Designing a minibinder for methylated-DNA--protein-cysteine methyltransferase

The target is a bacterial methylated-DNA--protein-cysteine methyltransferase.

Target sequence: MNYYQYQTVLGLLTICEENDAVIAINVGHYSENKGEKRESELIRRTYKQFVEYLDGKRKVFDLPLSLKGTDFQKQVWQALRDIPYGETRSYKQIAVAIGNPKAVRAVGMANNRNPLLIVVPCHRVIGTDGKMVGYAAGMDKKEFLLRLEGSLL

Starting binder sequence: MDEEFLKELEEYMRRLFFEEKVSFFKGFYAVFDRLDKKNLSGDKRRETLREMMRILIRVYEEYQKSQ

Backbone model:
Amino acid sequence: MNYYQYQTVLGLLTICEENDAVIAINVGHYSENKGEKRESELIRRTYKQFVEYLDGKRKVFDLPLSLKGTDFQKQVWQALRDIPYGETRSYKQIAVAIGNPKAVRAVGMANNRNPLLIVVPCHRVIGTDGKMVGYAAGMDKKEFLLRLEGSLL
Amino acid sequence: MDEEFLKELEEYMRRLFFEEKVSFFKGFYAVFDRLDKKNLSGDKRRETLREMMRILIRVYEEYQKSQ
Repeated sequence: MNYYQYQTVLGLLTICEENDAVIAINVGHYSENKGEKRESELIRRTYKQFVEYLDGKRKVFDLPLSLKGTDFQKQVWQALRDIPYGETRSYKQIAVAIGNPKAVRAVGMANNRNPLLIVVPCHRVIGTDGKMVGYAAGMDKKEFLLRLEGSLL
Repeated sequence: MDEEFLKELEEYMRRLFFEEKVSFFKGFYAVFDRLDKKNLSGDKRRETLREMMRILIRVYEEYQKSQ
């Protein structure tokens, strides 16, 4: 497993990869660094796409991903990946999309445990009334990302 | 797109980061407040916001490189 860190407008970005797949992308304090600090080719490619996204030049990520979690979490995260750039969904809409319309709270919990910030676009999920509710990286970052994508004017 | 307003915003951004040394998100909110006071709507607001976000990120990155 390799990790590397970059300073960005969002703060200190940590990218982790293992077995030729991206396994984690985090911003802020990263309390546990596992593996070797090494800027692998995949990490460099991931960072390049991140910079392009922040510059408003990239709308879709093209990266090999490895998502670790429960079957339910993976269903939620896959449904998040289906939300197009510049669009949003409610927590209820995600619950319906995964075939579990009563699991709104559980969807919110899975959304907050998203291992791949931005690449799995949990920031694109908002409350039913259009209000921003909870975001693992902080509400300031969520608002910034939504305005960057144009879904919040 | 209001090019004159965007030039004023860029100068304001540069003061916030280079002179006042505010955090990125404090600068973001301060600049966004000025956009709101411009009272733009529709496509004009959308286009101005898009360019404002690009400029904001560029200016802050220049500031970080200078530190």

None of these binders has been made or tested; all structures and effects on binding are computed predictions.

Q: Would the Y29H design bind the target more weakly than the starting binder, or more strongly?

A: More strongly, the prediction says. On the binder's second helix, Y29 lies against target D140 and E143 and hydrogen bonds to both. Histidine keeps only the bond to D140, while binder F28 gains a contact with target E143. The smaller polar ring may suit this acidic patch by leaving its neighbor more room. This design becomes the reference, the best so far, on which the next mutation is made and judged.

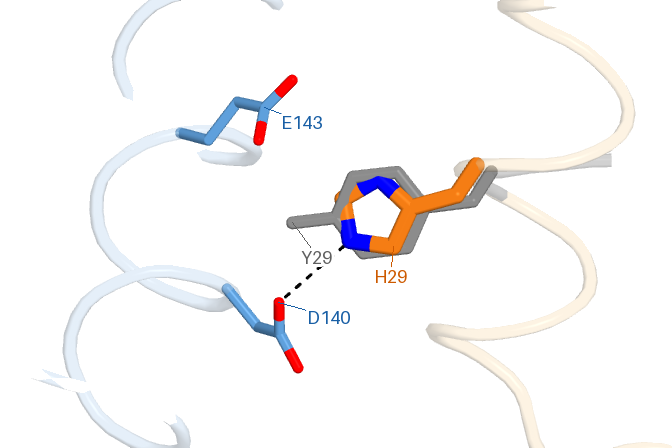
Y29H near target D140 and E143, with the old side chain in gray, the new one in orange and target residues in blue. Only one of the repeated predictions is pictured each time, with dashes for its possible hydrogen bonds; the text follows the consensus of the predictions, so the two can differ.

Q: Would L49W be a step backward for this binder?

A: Yes, predicted binding worsens sharply. L49, on the binder's third helix, rests against target L153, a loop residue at the end of the chain. With tryptophan, the binder cannot be placed reliably on the target. The bulky ring probably does not fit where the two leucines meet.

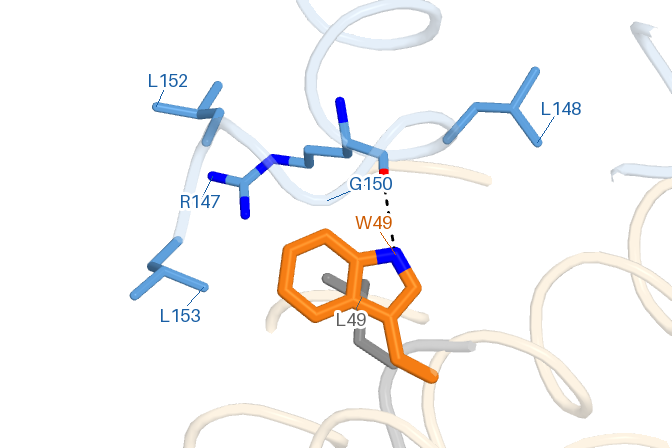
L49W with target R147, L148, G150, L152 and L153.

Q: Gain, loss or no change from H29D?

A: A large predicted loss. Binder H29 hydrogen bonds to target D140, whereas the aspartate design has no dependable bound structure. A negative charge facing target D140 and E143 is likely to be repelled, a problem that neither histidine nor tyrosine has. The reference keeps H29.

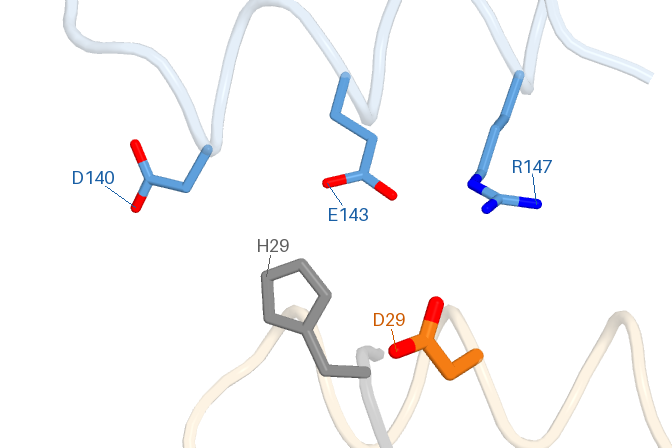
H29D with target D140, E143 and R147.

Q: Would the F25L design bind more weakly than the reference, or more strongly?

A: Far more weakly, by prediction. From the binder's second helix, F25 lies across target D140, K141 and F144, all in a helix. Leucine is also hydrophobic, yet it leaves the binding mode uncertain. This suggests that the broad, flat shape of the ring matters.

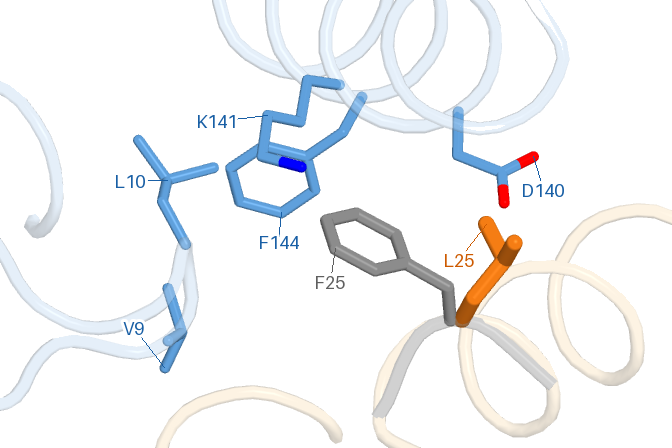
F25L overlaid on the reference pose, with target V9, L10, D140, K141 and F144.

Q: Would F25I set this binder back?

A: Yes, computed binding is much worse. No convincing complex emerges when isoleucine replaces the ring that covers target D140, K141 and F144. Isoleucine branches close to the backbone and probably cannot span the same surface.

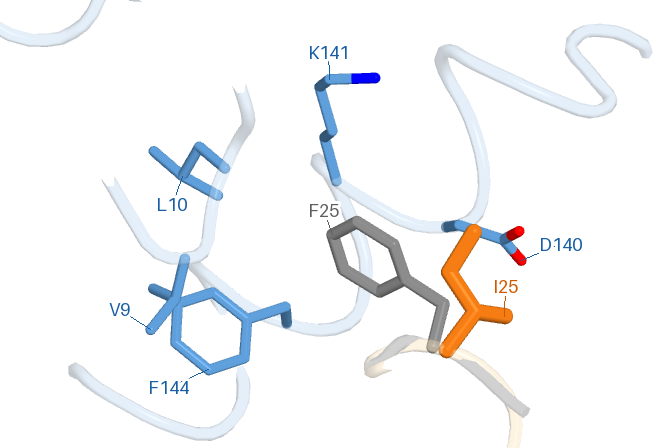
F25I overlaid on the reference pose, with target V9, L10, D140, K141 and F144.

Q: Gain, loss or no change from F25R?

A: A heavy loss in modelled binding. Arginine could in principle pair with target D140, but the design finds no clear position on the target. The phenylalanine it replaces also touches target K141 and F144, and a positive charge is plausibly a poor partner for both. F25 stays.

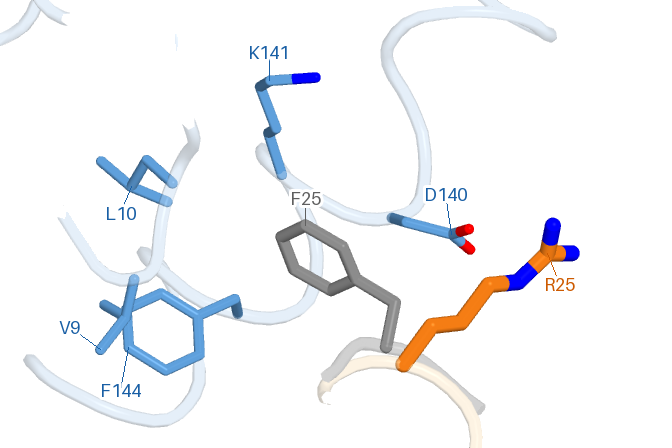
F25R with target V9, L10, D140, K141 and F144.

Q: Would F28N weaken binding relative to the reference, or strengthen it?

A: It is expected to weaken it greatly. F28, about one turn along the binder helix from F25, nestles against target E143, F144 and R147. With asparagine, the bound arrangement is unresolved. A small polar amide presumably cannot cover the target's aromatic ring and the carbon stems of its charged neighbors.

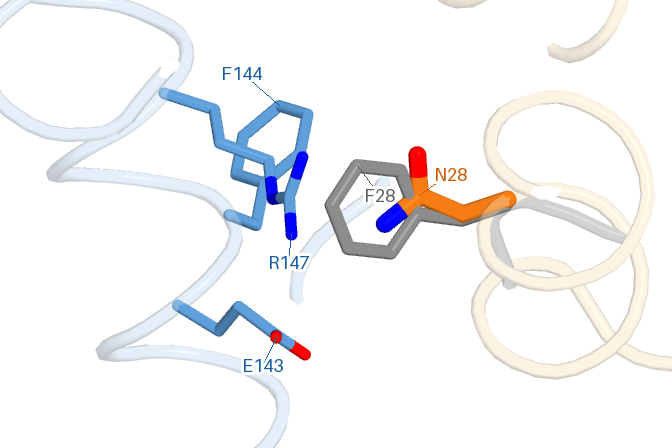
F28N with target E143, F144 and R147.

Q: Would F28I be a step backward?

A: Yes, predicted binding falls steeply. Isoleucine keeps the position facing target E143, F144 and R147 nonpolar, but gives no trustworthy complex either. As at binder position 25, hydrophobic character alone seems insufficient.

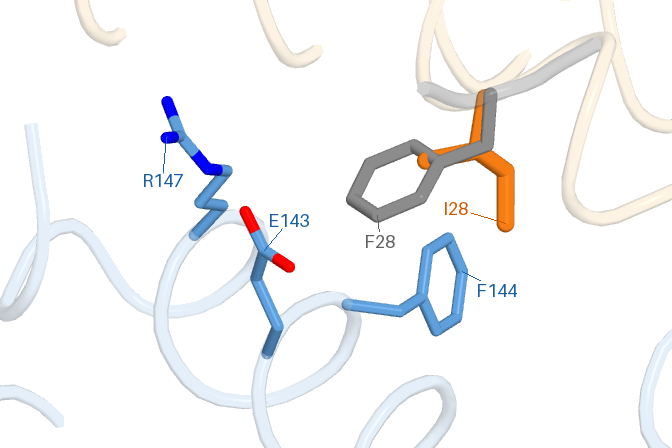
F28I with target E143, F144 and R147.

Q: Gain, loss or no change from R45E?

A: A large computed loss. On the binder's third helix, R45 sits near the like charge of target R147, so reversing its charge looks attractive. But R45 also leans on target L153 and hydrogen bonds to its backbone, and the glutamate design cannot be positioned with confidence. Glutamate cannot donate that bond, which may be worth more than relief from the repulsion. The reference still carries only Y29H.

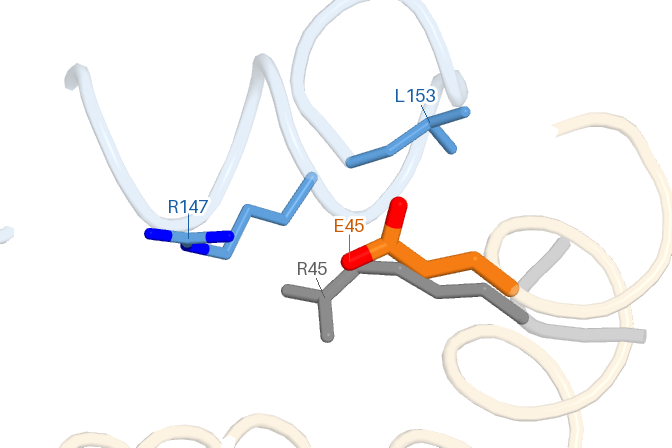
R45E overlaid on the reference pose, with target R147 and L153.

Q: Would the E61T design bind more weakly than the reference, or more strongly?

A: More strongly, as modelled. E61, late in the binder's third helix, puts a negative charge near target D55. Neutral threonine removes that pairing and only grazes target V9, while binder Q64 gains a hydrogen bond to the backbone of target T8. Both changes may contribute, and unlike R45, E61 has no hydrogen bond to the target to give up. The reference now carries Y29H and E61T.

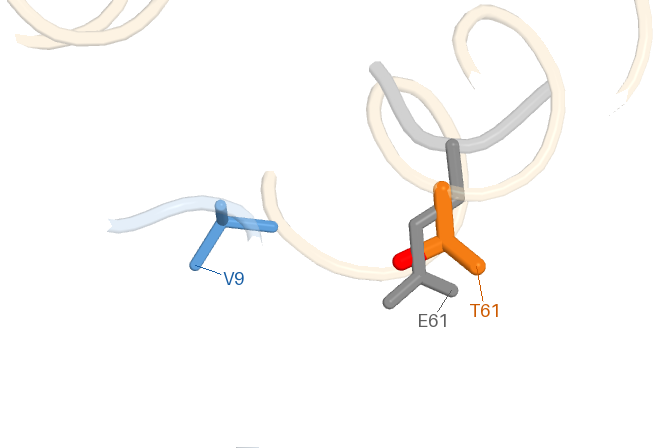
E61T with target V9.

Q: Would Y60S be a step backward for this binder?

A: No, the prediction is closer to standing still. Y60, on the binder's third helix, rests on V9 in a target loop, and serine hardly reaches it. That contact apparently adds little. With no clear gain, the reference keeps Y60.

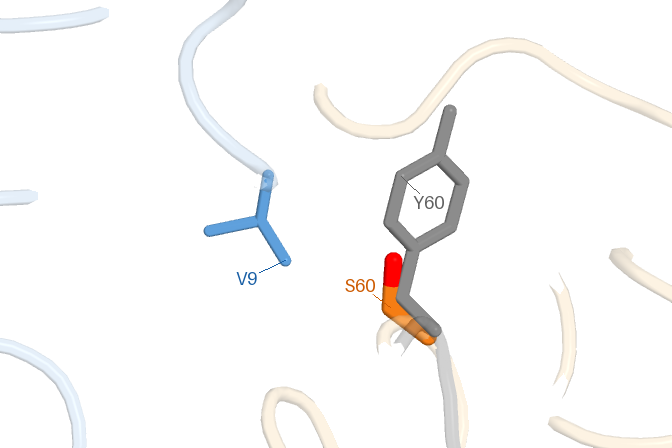
Y60S with target V9.

Q: Gain, loss or no change from I57T?

A: Essentially no predicted change. I57, also on the binder's third helix, presses against target F144. The smaller, more polar threonine only brushes target V9, L54, D55 and F144. The position seems to tolerate less bulk, but the mutation is not carried forward.

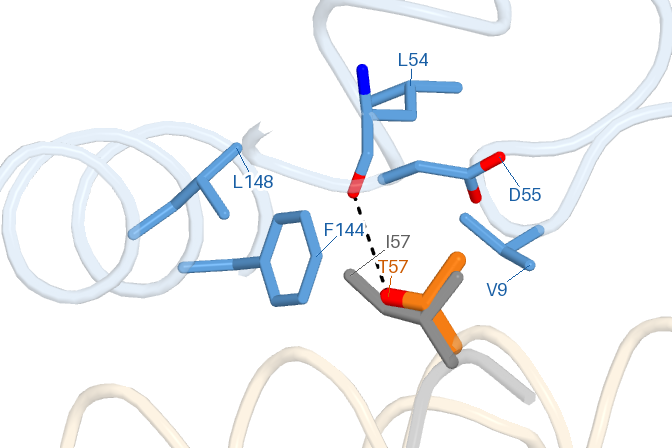
I57T with target V9, L54, D55, F144 and L148.

Q: Would the F25A design hold the target more weakly than the reference, or more strongly?

A: Much more weakly, according to the prediction. In the current reference, binder F25 contacts target L10, D140, K141 and F144, and alanine retains only D140. Binder H29 also switches its hydrogen bond from target D140 to E143. The lost packing is the likely cause, in line with the other replacements of this ring.

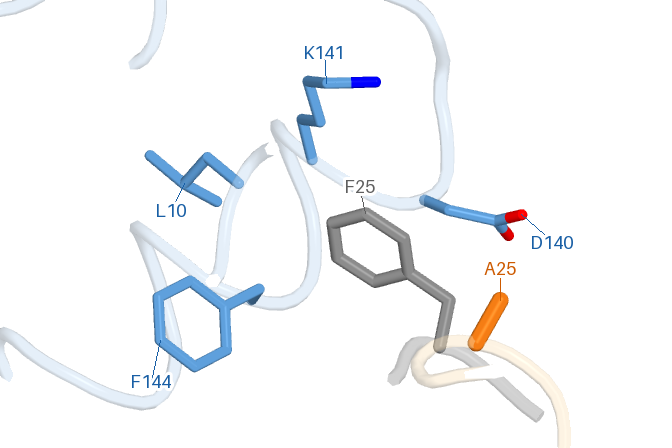
F25A with target L10, D140, K141 and F144.

Q: Would F24V set the binder back?

A: No, expected binding stays about level. F24, on the binder's second helix, contacts target V9 and F144, while valine just skims V9. This ring appears far more dispensable than its neighbor F25, although both touch target F144. The reference retains F24.

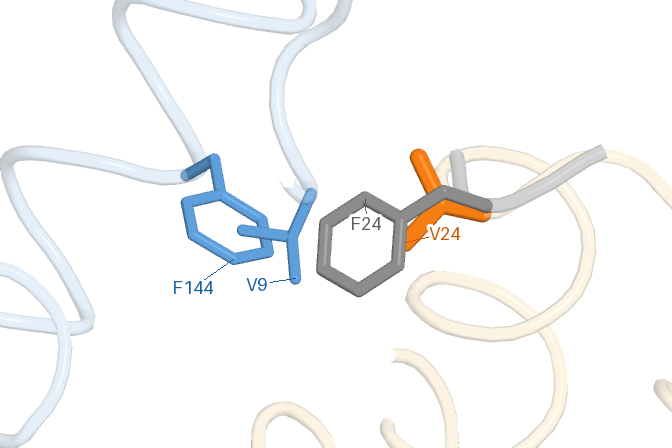
F24V with target V9 and F144.

Q: Gain, loss or no change from F28L?

A: A severe loss is predicted. Leucine suits a helix well, but putting it in place of the ring against target E143, F144 and R147 leaves no well-defined complex. Together with the asparagine and isoleucine designs, this points to a need for phenylalanine's size and flat face.

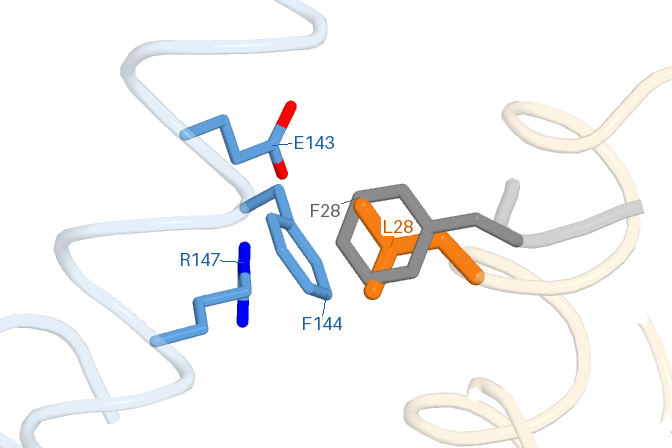
F28L with target E143, F144 and R147.

Q: Would R46W make binding weaker than in the reference, or stronger?

A: Far weaker, as computed. R46, on the binder's third helix, lies against target L153, and the tryptophan design has no reliable placement. A rigid ring may be unable to adapt to the target's chain end as flexible arginine can, though the contacts do not settle the cause.

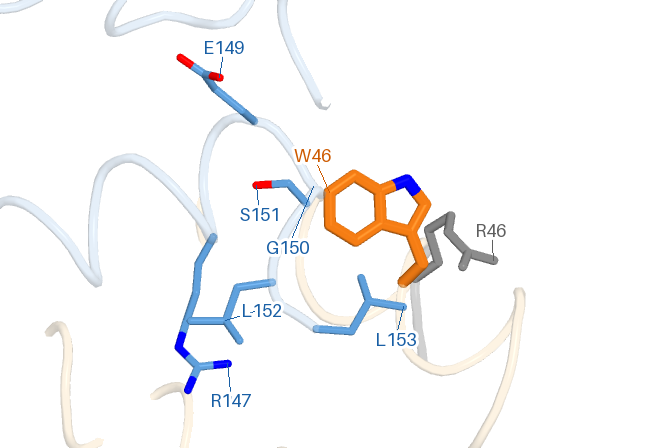
R46W overlaid on the reference pose, with target R147 and E149 through L153.

Q: Would I57V be a step backward for this binder?

A: No, it is a predicted step forward. Valine preserves isoleucine's contact with target F144 and adds one with target L54. Being one carbon smaller may let it seat better between them. Threonine is similar in size but brings no gain, so the benefit probably depends on staying nonpolar too. I57V joins Y29H and E61T in the reference.

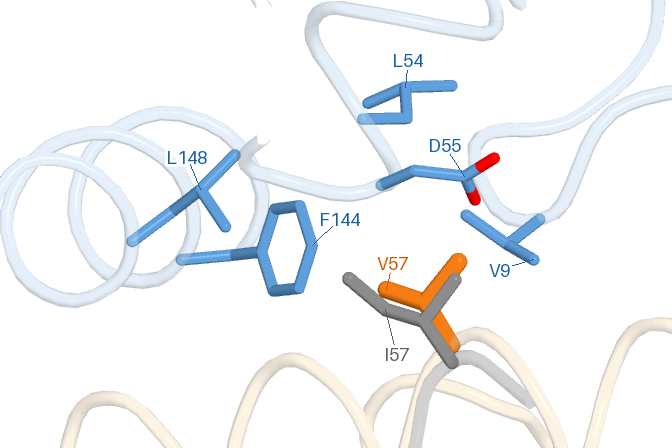
I57V with target V9, L54, D55, F144 and L148.

Q: Gain, loss or no change from Q64K?

A: A large loss in predicted binding. Near the end of the binder's third helix, Q64 hydrogen bonds to the backbone of target T8. Lysine makes no lasting contact with the target, and binder V57 loses its contact with target L54. The glutamine amide may help hold this end of the helix in place, and it stays.

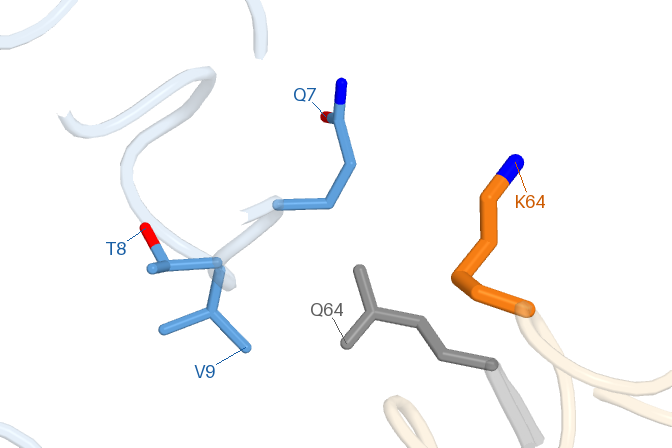
Q64K with target Q7, T8 and V9.

Q: Would the T61I design bind more weakly than the reference, or more strongly?

A: More weakly, by prediction. Both threonine and isoleucine make only glancing contact with target V9, so the direct contacts do not explain it. Elsewhere, binder V57 parts from target L54, and binder Q64 loses its bond to target T8. The larger side chain may nudge the helix out of position. The reference keeps T61.

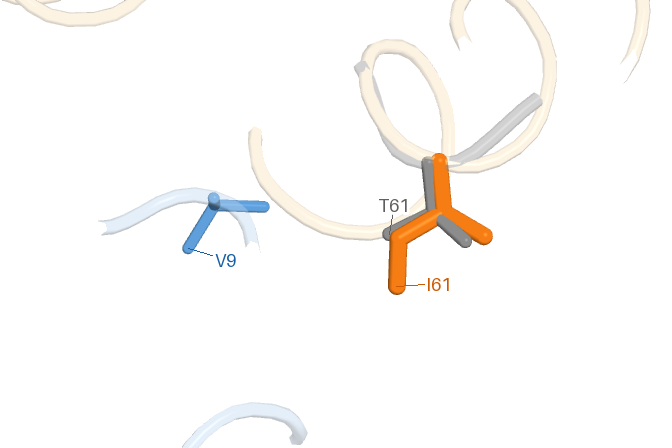
T61I with target V9.

The best design overall carries Y29H, E61T and I57V. It is predicted to bind far better than the starting binder, and its interface is modelled with confidence.

Final binder sequence: MDEEFLKELEEYMRRLFFEEKVSFFKGFHAVFDRLDKKNLSGDKRRETLREMMRILVRVYTEYQKSQ

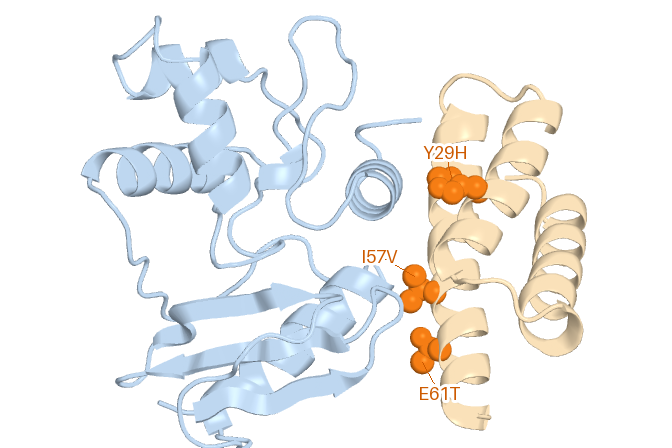
The whole final complex, with the target in pale blue, the binder in pale orange and the side chains from Y29H, I57V and E61T as orange spheres.

For this target, the predictions favor phenylalanine at binder positions 25 and 28, covering the helical surface around target F144. Every replacement tried at either position is very costly, including the hydrophobic ones. Beside them, histidine is preferred at position 29, facing target D140. Binder F32 and M53 also contact this target helix, but their importance is untested. Binder positions 24 and 60 are more forgiving, each accepting a smaller side chain with little predicted effect.

Along the binder's third helix, the predictions favor a compact nonpolar valine at 57 against target L54 and F144, a small neutral threonine at 61, and glutamine at 64 to bond with the backbone of target T8. Around target L153, they favor keeping binder R45, R46 and L49. They argue against acidic side chains at binder positions 29 and 61, which lie near target acids, and against glutamate at 45, tryptophan at 46 or 49, isoleucine at 61 and lysine at 64.